# Side chain by side chain: a minibinder for an EthD domain-containing protein

How does a small protein grip a surface made largely of alanine, proline and other nonpolar residues, with only scattered charges? That is the problem posed by this site on an EthD domain-containing protein from Sphingomonadaceae, a patch formed mostly by helices and loops. The binder has 63 residues and two helices.

Target sequence: MPAVPSVLIFLKRKPGLSQAEFRAYYEDHHVPLCMRYMAGPQRYVRHYLESGPEDANRPFDVITELGFASAAMRDAVLDALRRDALPAEVIADEHRLFDRSRSRAVAVSDHATDLVPGEVARHG

Starting binder: SRRARRRRLLRKIRIDTRAFIGLGRFIFAIEKDNPGADPDAMASLLDALAELLRDIKRKLRAL

Structure prediction before any mutation:
């Protein structure tokens, strides 16, 4: 599968929320809210960090992945994210869910090795 | 094969079309809430929208 232009957003839950409360709100409220302003995204994936002994000291609780049809679209949306050029309702909901001072967003390039046994990966 | 290439192009066109519609809705939502608040962000988003349209045209011509 060809790689899609992507952004990763590193997000810390708002102080006072448990991990379970955070995940439930994000999945049940914030995701549907964001989908009202998007039509057919390539990817919209939340990678929740699993619970562990270092929970209290983690810099992030989730890595949200957005995939785009082109690098130009990815770059323009990343710029909009960094400028808070977002729907006001989305910004308000982010204040209920995240410690926004800890948010970080970056564009990424995917480099993958094919591990399926019937295919030969070439590295040059 | 020609059939496989055509299928790949059609899939890419469908992806680009969804992205065009989605980006248009995002732009509309931002502008509706705060008209003219960040013209540089808006210009960048509109440039991306125009580039998607050019990509769609190019793929359609290659069918």
């Amino acid at each position: 599968m060809p790689a899609v232009p992507s952004v990763l957003i590193f997000l810390k839950r708002k102080p006072g929320l448990s991990q379970a409360e955070f995940r439930a709100y994000y999945e049940d409220h914030h995701v549907p809210l964001c989908m009202r302003y998007m039509a057919g995204p390539q990817r919209y994936v939340r990678h929740y960090l699993e619970s562990g002994p270092e929970d209290a000291n983690r810099p992030f609780d989730v890595i949200t992945e957005l995939g785009f049809a082109s690098a130009a679209m990815r770059d323009a949306v990343l710029d909009a994210l960094r400028r808070d050029a977002l729907p006001a309702e989305v910004i308000a909901d982010e204040h209920r869910l995240f410690d926004r001072s800890r948010s970080r967003a970056v564009a990424v390039s995917d480099h993958a090795t094919d591990l399926v046994p019937g295919e030969v990966a070439r590295h040059g | 094969s020609r059939r496989a290439r055509r299928r790949r192009l059609l899939r890419k066109i469908r992806i680009d079309t969804r992205a065009f519609i989605g980006l248009g809705r995002f732009i509309f939502a931002i502008e509706k809430d705060n008209p003219g608040a960040d013209p540089d962000a808006m210009a960048s988003l509109l440039d991306a929208l125009a580039e998607l349209l050019r990509d769609i045209k190019r793929k359609l011509r290659a069918l």

All structures and binding effects here come from computation, not experiment. Each variant is built from and compared with the working design, meaning the best one so far. Substitutions are always in the binder.

## S to K at position 44

S44, on the second helix, rests against target A76. What does a lysine do here?

Prediction: The substitution is expected to enhance affinity, and it is carried forward. K44 keeps the contact and also reaches target D79, forming a salt bridge that probably accounts for the gain.

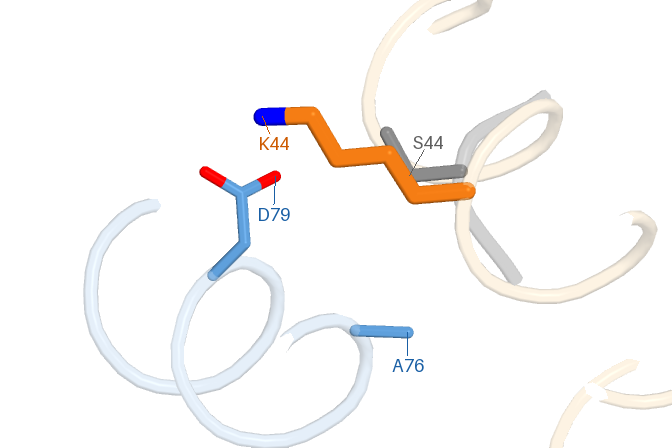
S to K at position 44, with the old side chain in gray, the new one in orange, and target A76 and D79 in blue. In every panel, a dashed line is a polar contact in that particular model; a bond that most other predictions lack is treated as absent in the text.

## F to Y at position 26

F26, on the first helix, lies against target A80, L86 and P87. What happens when tyrosine adds a hydroxyl to the ring?

Prediction: Computed binding goes down sharply, so F26 stays. No reliable bound structure emerges. The hydroxyl may be costly to bury among nonpolar neighbors.

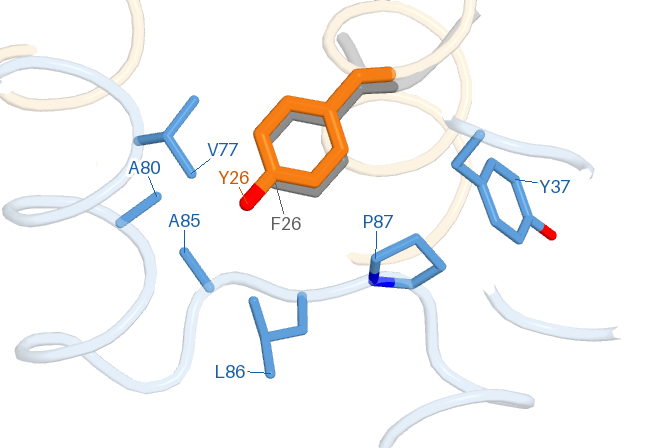
F to Y at position 26, with target residues including Y37, A80, L86 and P87.

## D to Q at position 33

D33, at the end of the first helix, touches target A88 and hydrogen-bonds to its backbone. How does glutamine compare?

Prediction: This variant is expected to be a much stronger binder and becomes the working design. Q33 hydrogen-bonds to target Y37 and the backbone of A88 and E89, while nestling against P87 and A88. Binder F26 also gains contact with target A39, and binder I30 with target P87. The longer, neutral amide can both donate and accept hydrogen bonds, which likely lets it engage partners that aspartate cannot.

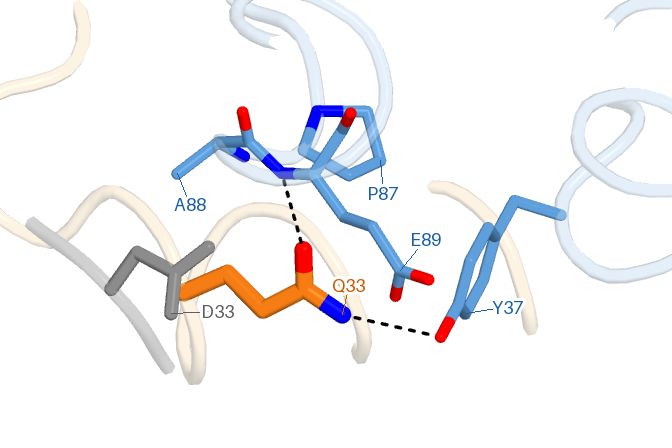
D to Q at position 33, beside target Y37, P87, A88 and E89.

## I to M at position 30 and L to F at position 52

I30 sits on the target loop of A85, L86 and P87, while L52, on the second helix, grazes target A69 and M73. What if they become methionine and phenylalanine?

Prediction: The pair underperforms badly in silico and is dropped. It has no dependable placement on the target. Either new shape could disturb the fit, and their effects cannot be separated.

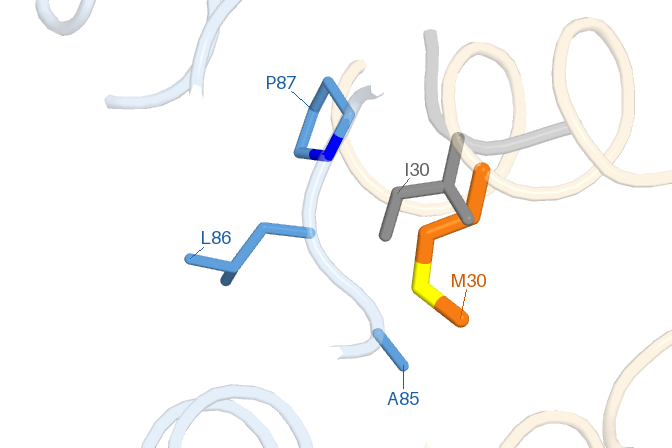
I to M at position 30, against target A85, L86 and P87.

## A to Q at position 62

A62, near the binder's C terminus, makes no lasting contact with the target. Does glutamine make a difference?

Prediction: Computed binding is essentially unchanged, and the working design keeps alanine. Q62 finds no steady partner either, which presumably explains the indifference.

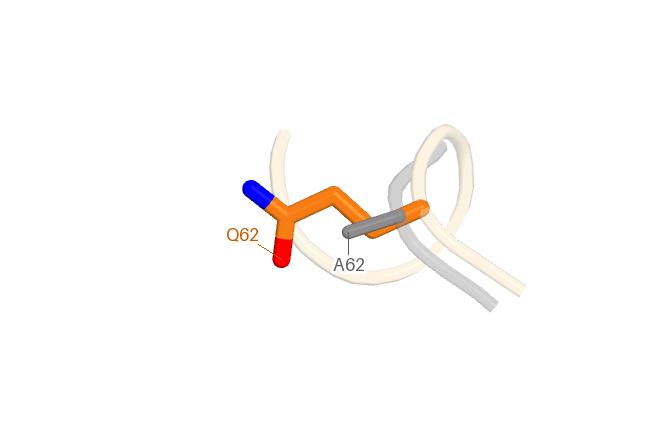
A to Q at position 62, with no target residue close enough to draw.

## I to N at position 15 and G to L at position 22

On the first helix, I15 leans on target Q42, and G22 skims the target loop of M38, A39 and G40. How do asparagine and leucine fare in their places?

Prediction: Together they are expected to reduce affinity greatly, and neither is kept. The bound arrangement is uncertain. Asparagine may give up nonpolar packing, leucine may crowd the loop, or both.

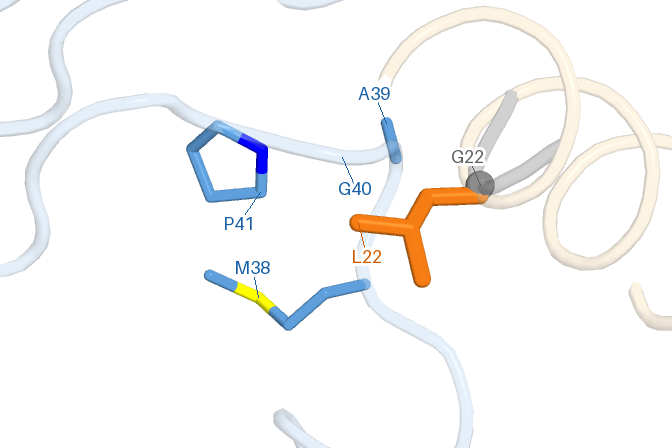
G to L at position 22, laid onto the earlier design's pose beside target M38, A39, G40 and P41.

## D to A at position 16 and F to M at position 26

D16 only brushes target A69, whereas F26 now presses on target A39, L86 and P87. What follows from alanine at the first and methionine at the second?

Prediction: A far weaker binder is expected, so the working design stands. There is no trustworthy complex to inspect. Losing the aromatic ring is a plausible cause, but this pair alone cannot establish that.

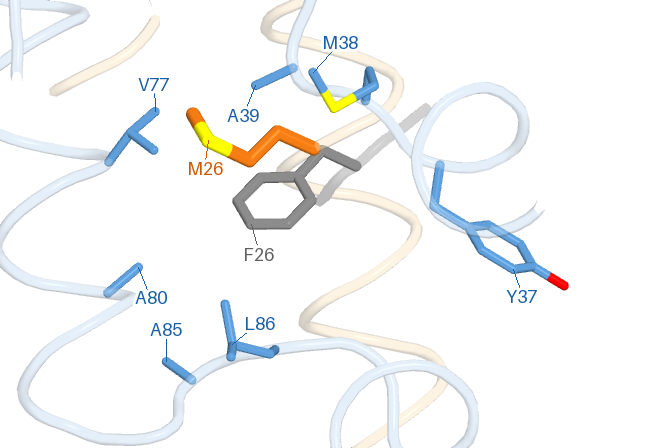
F to M at position 26, overlaid on the earlier design's pose near target residues including M38, A39 and L86.

## I to K at position 30

I30, on the first helix, covers target A85, L86 and P87. What is the effect of lysine here?

Prediction: Computed binding drops steeply, and isoleucine remains. The variant has no well-defined binding mode, perhaps because this nonpolar loop offers no acidic partner to offset burying a positive charge.

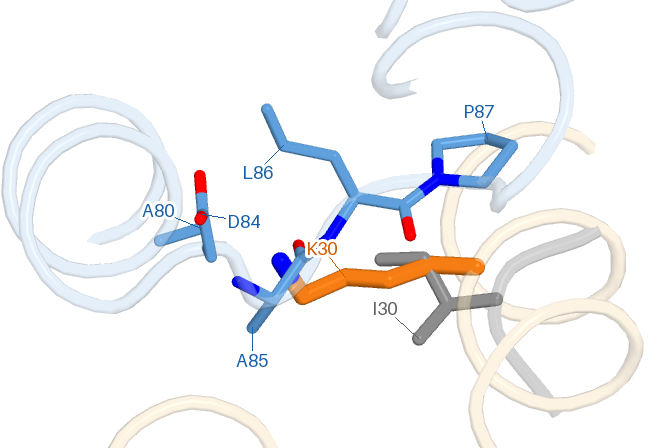
I to K at position 30, laid onto the earlier design's pose with target A80, D84, A85, L86 and P87.

## A to F at position 48

A48, on the second helix, lightly touches A72, M73 and A76 on a target helix. How does phenylalanine perform in that space?

Prediction: It underperforms by a wide margin in silico and is set aside. No convincing complex results. The ring may simply be too large for the gap between the helices.

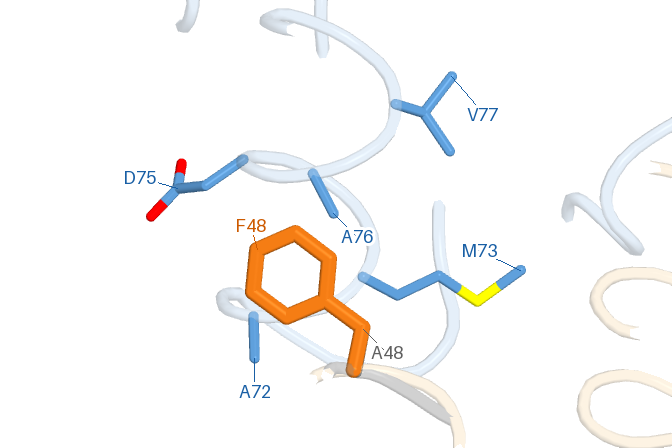
A to F at position 48, overlaid on the earlier design's pose by target A72, M73, D75, A76 and V77.

## A to K at position 29

The methyl group of A29 meets target Y37 and P87. What comes of lengthening this side chain to lysine?

Prediction: The substitution is expected to reduce affinity substantially and is not kept. K29 touches target Y37 but loses P87. Binder F26, N34 and A37 also lose contacts with target A39, D84 and A85, respectively, suggesting that the long side chain shifts the binder out of place.

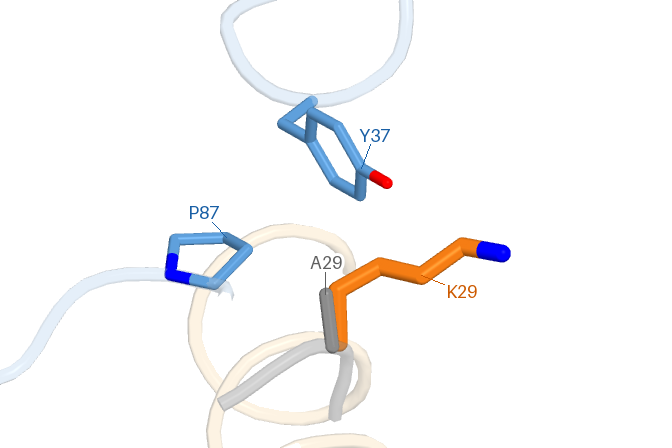
A to K at position 29, next to target Y37 and P87.

## G to F at position 22

G22 has no side chain and makes only faint contact with target M38, A39 and G40. What happens with phenylalanine?

Prediction: Computed binding falls a long way, so glycine stays. F22 does pack against target A39, G40 and P41, and binder A48 settles onto target A72 and M73. However, binder I30 and Q33 both lose target P87, and Q33 loses its hydrogen bond to target Y37. The ring seems to gain local contacts by prying apart more valuable ones.

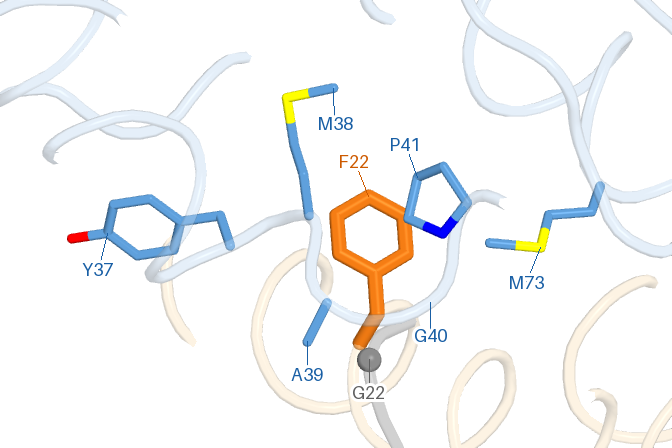
G to F at position 22, with target residues including A39, G40 and P41.

## I to L at position 30

I30 contacts target A85, L86 and P87. Does its isomer, leucine, behave any differently?

Prediction: The variant is expected to be a much weaker binder and is discarded. L30 holds target A85 and L86 but misses P87. Binder A48 gains target A72, while binder F26, N34 and A37 each lose a contact. Nonpolar character is apparently insufficient here, and isoleucine's branch near the backbone may supply the shape that fits.

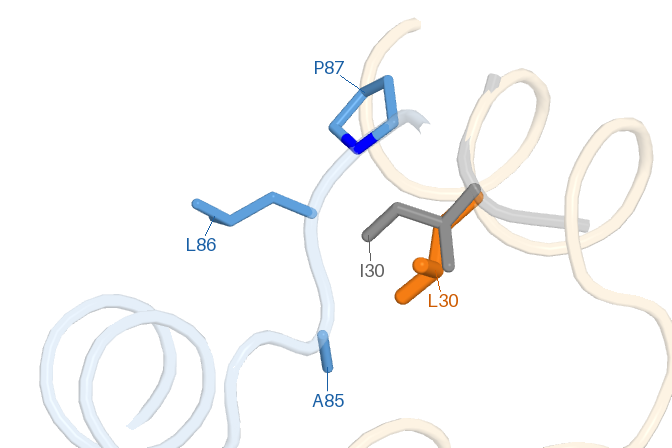
I to L at position 30, beside target A85, L86 and P87.

## F to H at position 26

The ring of F26 sits among target A39, L86 and P87. How does histidine's ring compare?

Prediction: Histidine is expected to reduce affinity severely, and F26 is retained. The binder's position becomes uncertain. As with tyrosine, polar atoms probably suit this greasy patch poorly.

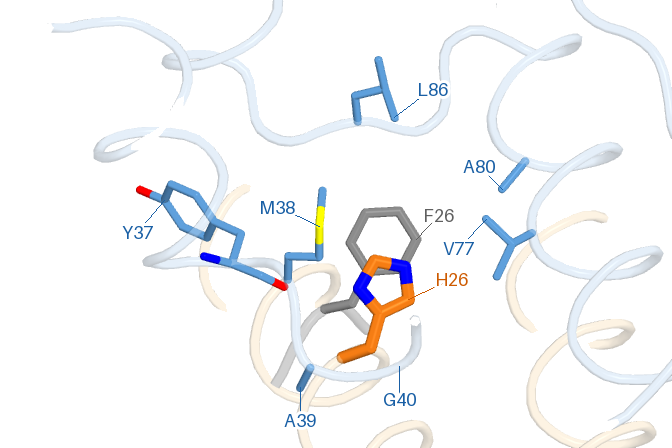
F to H at position 26, with target residues including Y37, A39, A80 and L86.

## F to L at position 26

With F26 still against target A39, L86 and P87, what does the branched, nonaromatic leucine do?

Prediction: It performs about equally in silico, and the working design keeps phenylalanine. L26 retains only target P87. Other contacts rearrange: binder N34 trades a backbone partner, target D84 for A88, and binder D40 forms a salt bridge with target R83, while binder I30 and Q33 lose some packing. A compact hydrocarbon seems tolerable, possibly because the gains offset the losses.

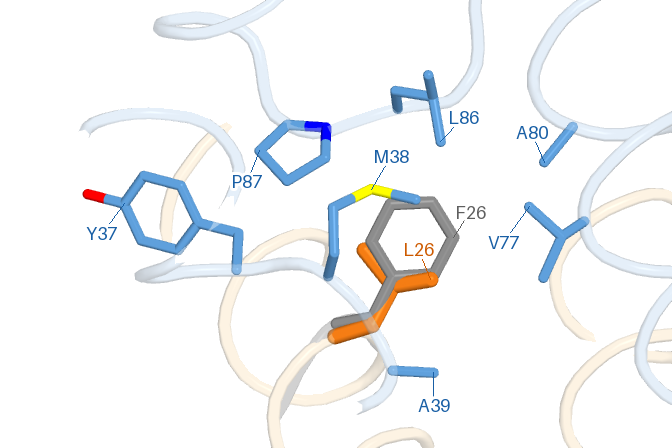
F to L at position 26, with target residues including A39, L86 and P87.

## F to A at position 28 and L to K at position 60

Neither F28 on the first helix nor L60 on the second touches the target consistently. What if they become alanine and lysine, respectively?

Prediction: The variant outperforms the working design in silico, and both substitutions are carried forward. Neither new residue makes steady contact, and binder F26 loses target A39, so the contacts do not explain the gain. Removing nonpolar bulk away from the interface might help the binder itself, but neither substitution can be credited alone.

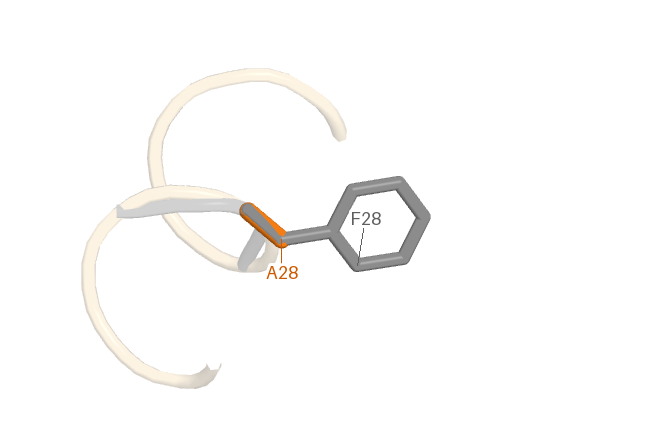
F to A at position 28, with no target residue near enough to show.

## G to Y at position 22

In the updated working design, G22 just grazes target Y37, A39 and G40. How does tyrosine fare?

Prediction: Computed binding goes down heavily, and glycine is kept. No clear bound arrangement emerges. Taken with the phenylalanine result, this suggests that the helix passes too close to the target loop to carry a bulky group.

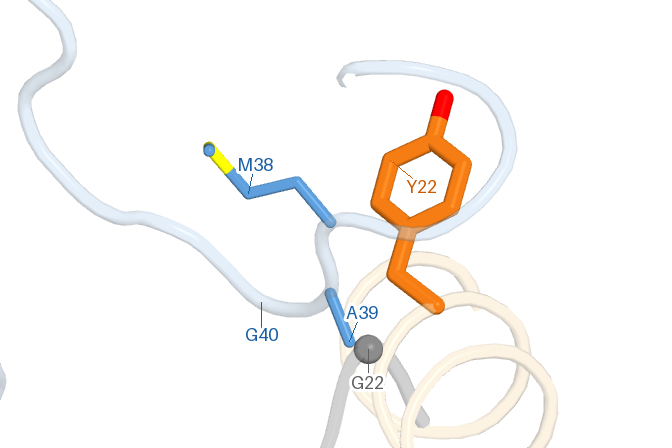
G to Y at position 22, near target M38, A39 and G40.

## F to M at position 26

F26 now rests on target M38, L86 and P87, and its backbone hydrogen-bonds to that of target Y37. What does methionine do as the only substitution?

Prediction: A much weaker binder is expected, so F26 remains. M26 touches target Y37 and P87 but not M38 or L86. Despite new packing by binder R25 and A48, Q33 loses its hydrogen bonds to target Y37 and E89, and binder N34 its bond to target D84. Flexible, unbranched methionine may brace this region less well than phenylalanine or leucine.

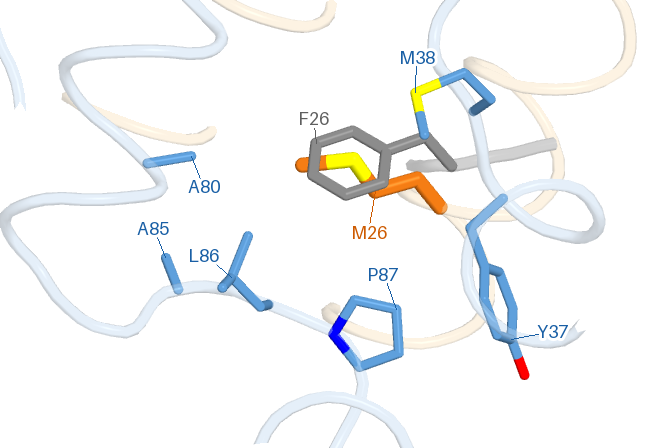
F to M at position 26, with target residues including Y37, M38, L86 and P87.

## L to P at position 52

L52 makes glancing contact with target A69 and M73. What is the effect of proline?

Prediction: The variant underperforms drastically in silico and is dropped. It cannot be placed reliably on the target. Proline lacks the backbone NH needed for helical hydrogen bonding, so it probably distorts the second helix.

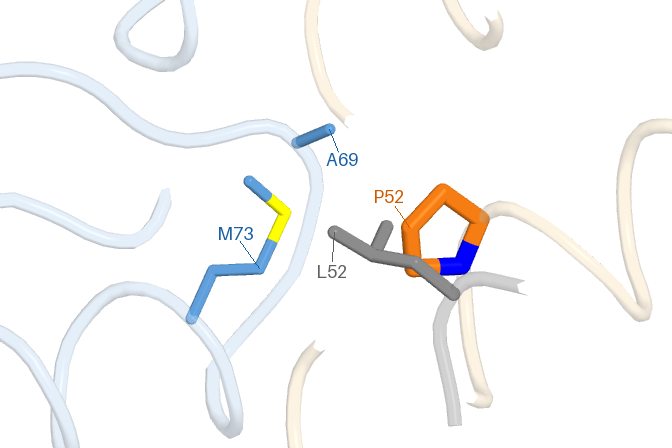
L to P at position 52, near target A69 and M73.

## R to D at position 18

R18, on the first helix, hydrogen-bonds to the backbone of target P41. What happens when aspartate reverses the charge?

Prediction: Expected affinity is about the same, and arginine stays. D18 loses the bond and merely brushes target A39 and G40, which suggests that the bond contributes little.

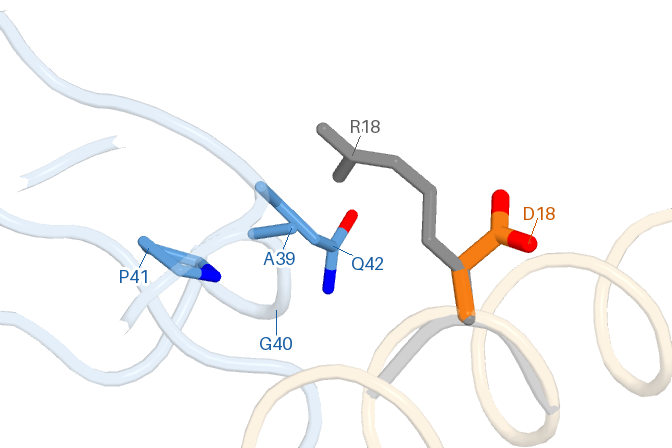
R to D at position 18, beside target A39, G40, P41 and Q42.

## The final design

The best design overall combines S to K at position 44, D to Q at position 33, F to A at position 28 and L to K at position 60. It is expected to be a far stronger binder than the starting design, and its interface is predicted with confidence.

Final sequence: SRRARRRRLLRKIRIDTRAFIGLGRFIAAIEKQNPGADPDAMAKLLDALAELLRDIKRKKRAL

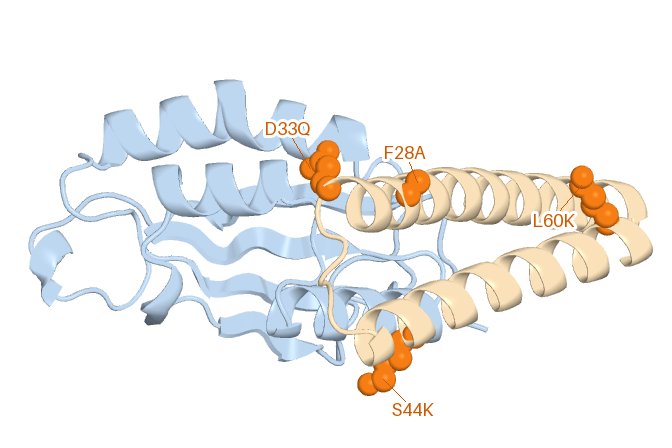
The whole final complex, with the target in pale blue, the binder in pale orange, and side chains that differ from the start as orange spheres.

## What this target wants from a binder

The predictions favor a closely fitted nonpolar center around target L86 and P87. That means isoleucine at binder position 30, a small alanine at 29, and phenylalanine at 26, where leucine does about as well. Binder A19 and L23 extend the packing to target M73, and binder L45 to target A76, V77 and A80, although no variant tests these positions.

Around that center, they favor polar side chains with enough reach: glutamine at 33 for target Y37 and the backbone of A88 and E89, and lysine at 44 for target D79. Away from the interface, alanine at 28 and lysine at 60 are favored as a pair.

The predictions argue against bulky rings in place of binder G22 or A48, polar rings or methionine at 26, lysine at 29 or 30, leucine at 30, and proline at 52. On this target, a position that makes only light contact may have no room to spare.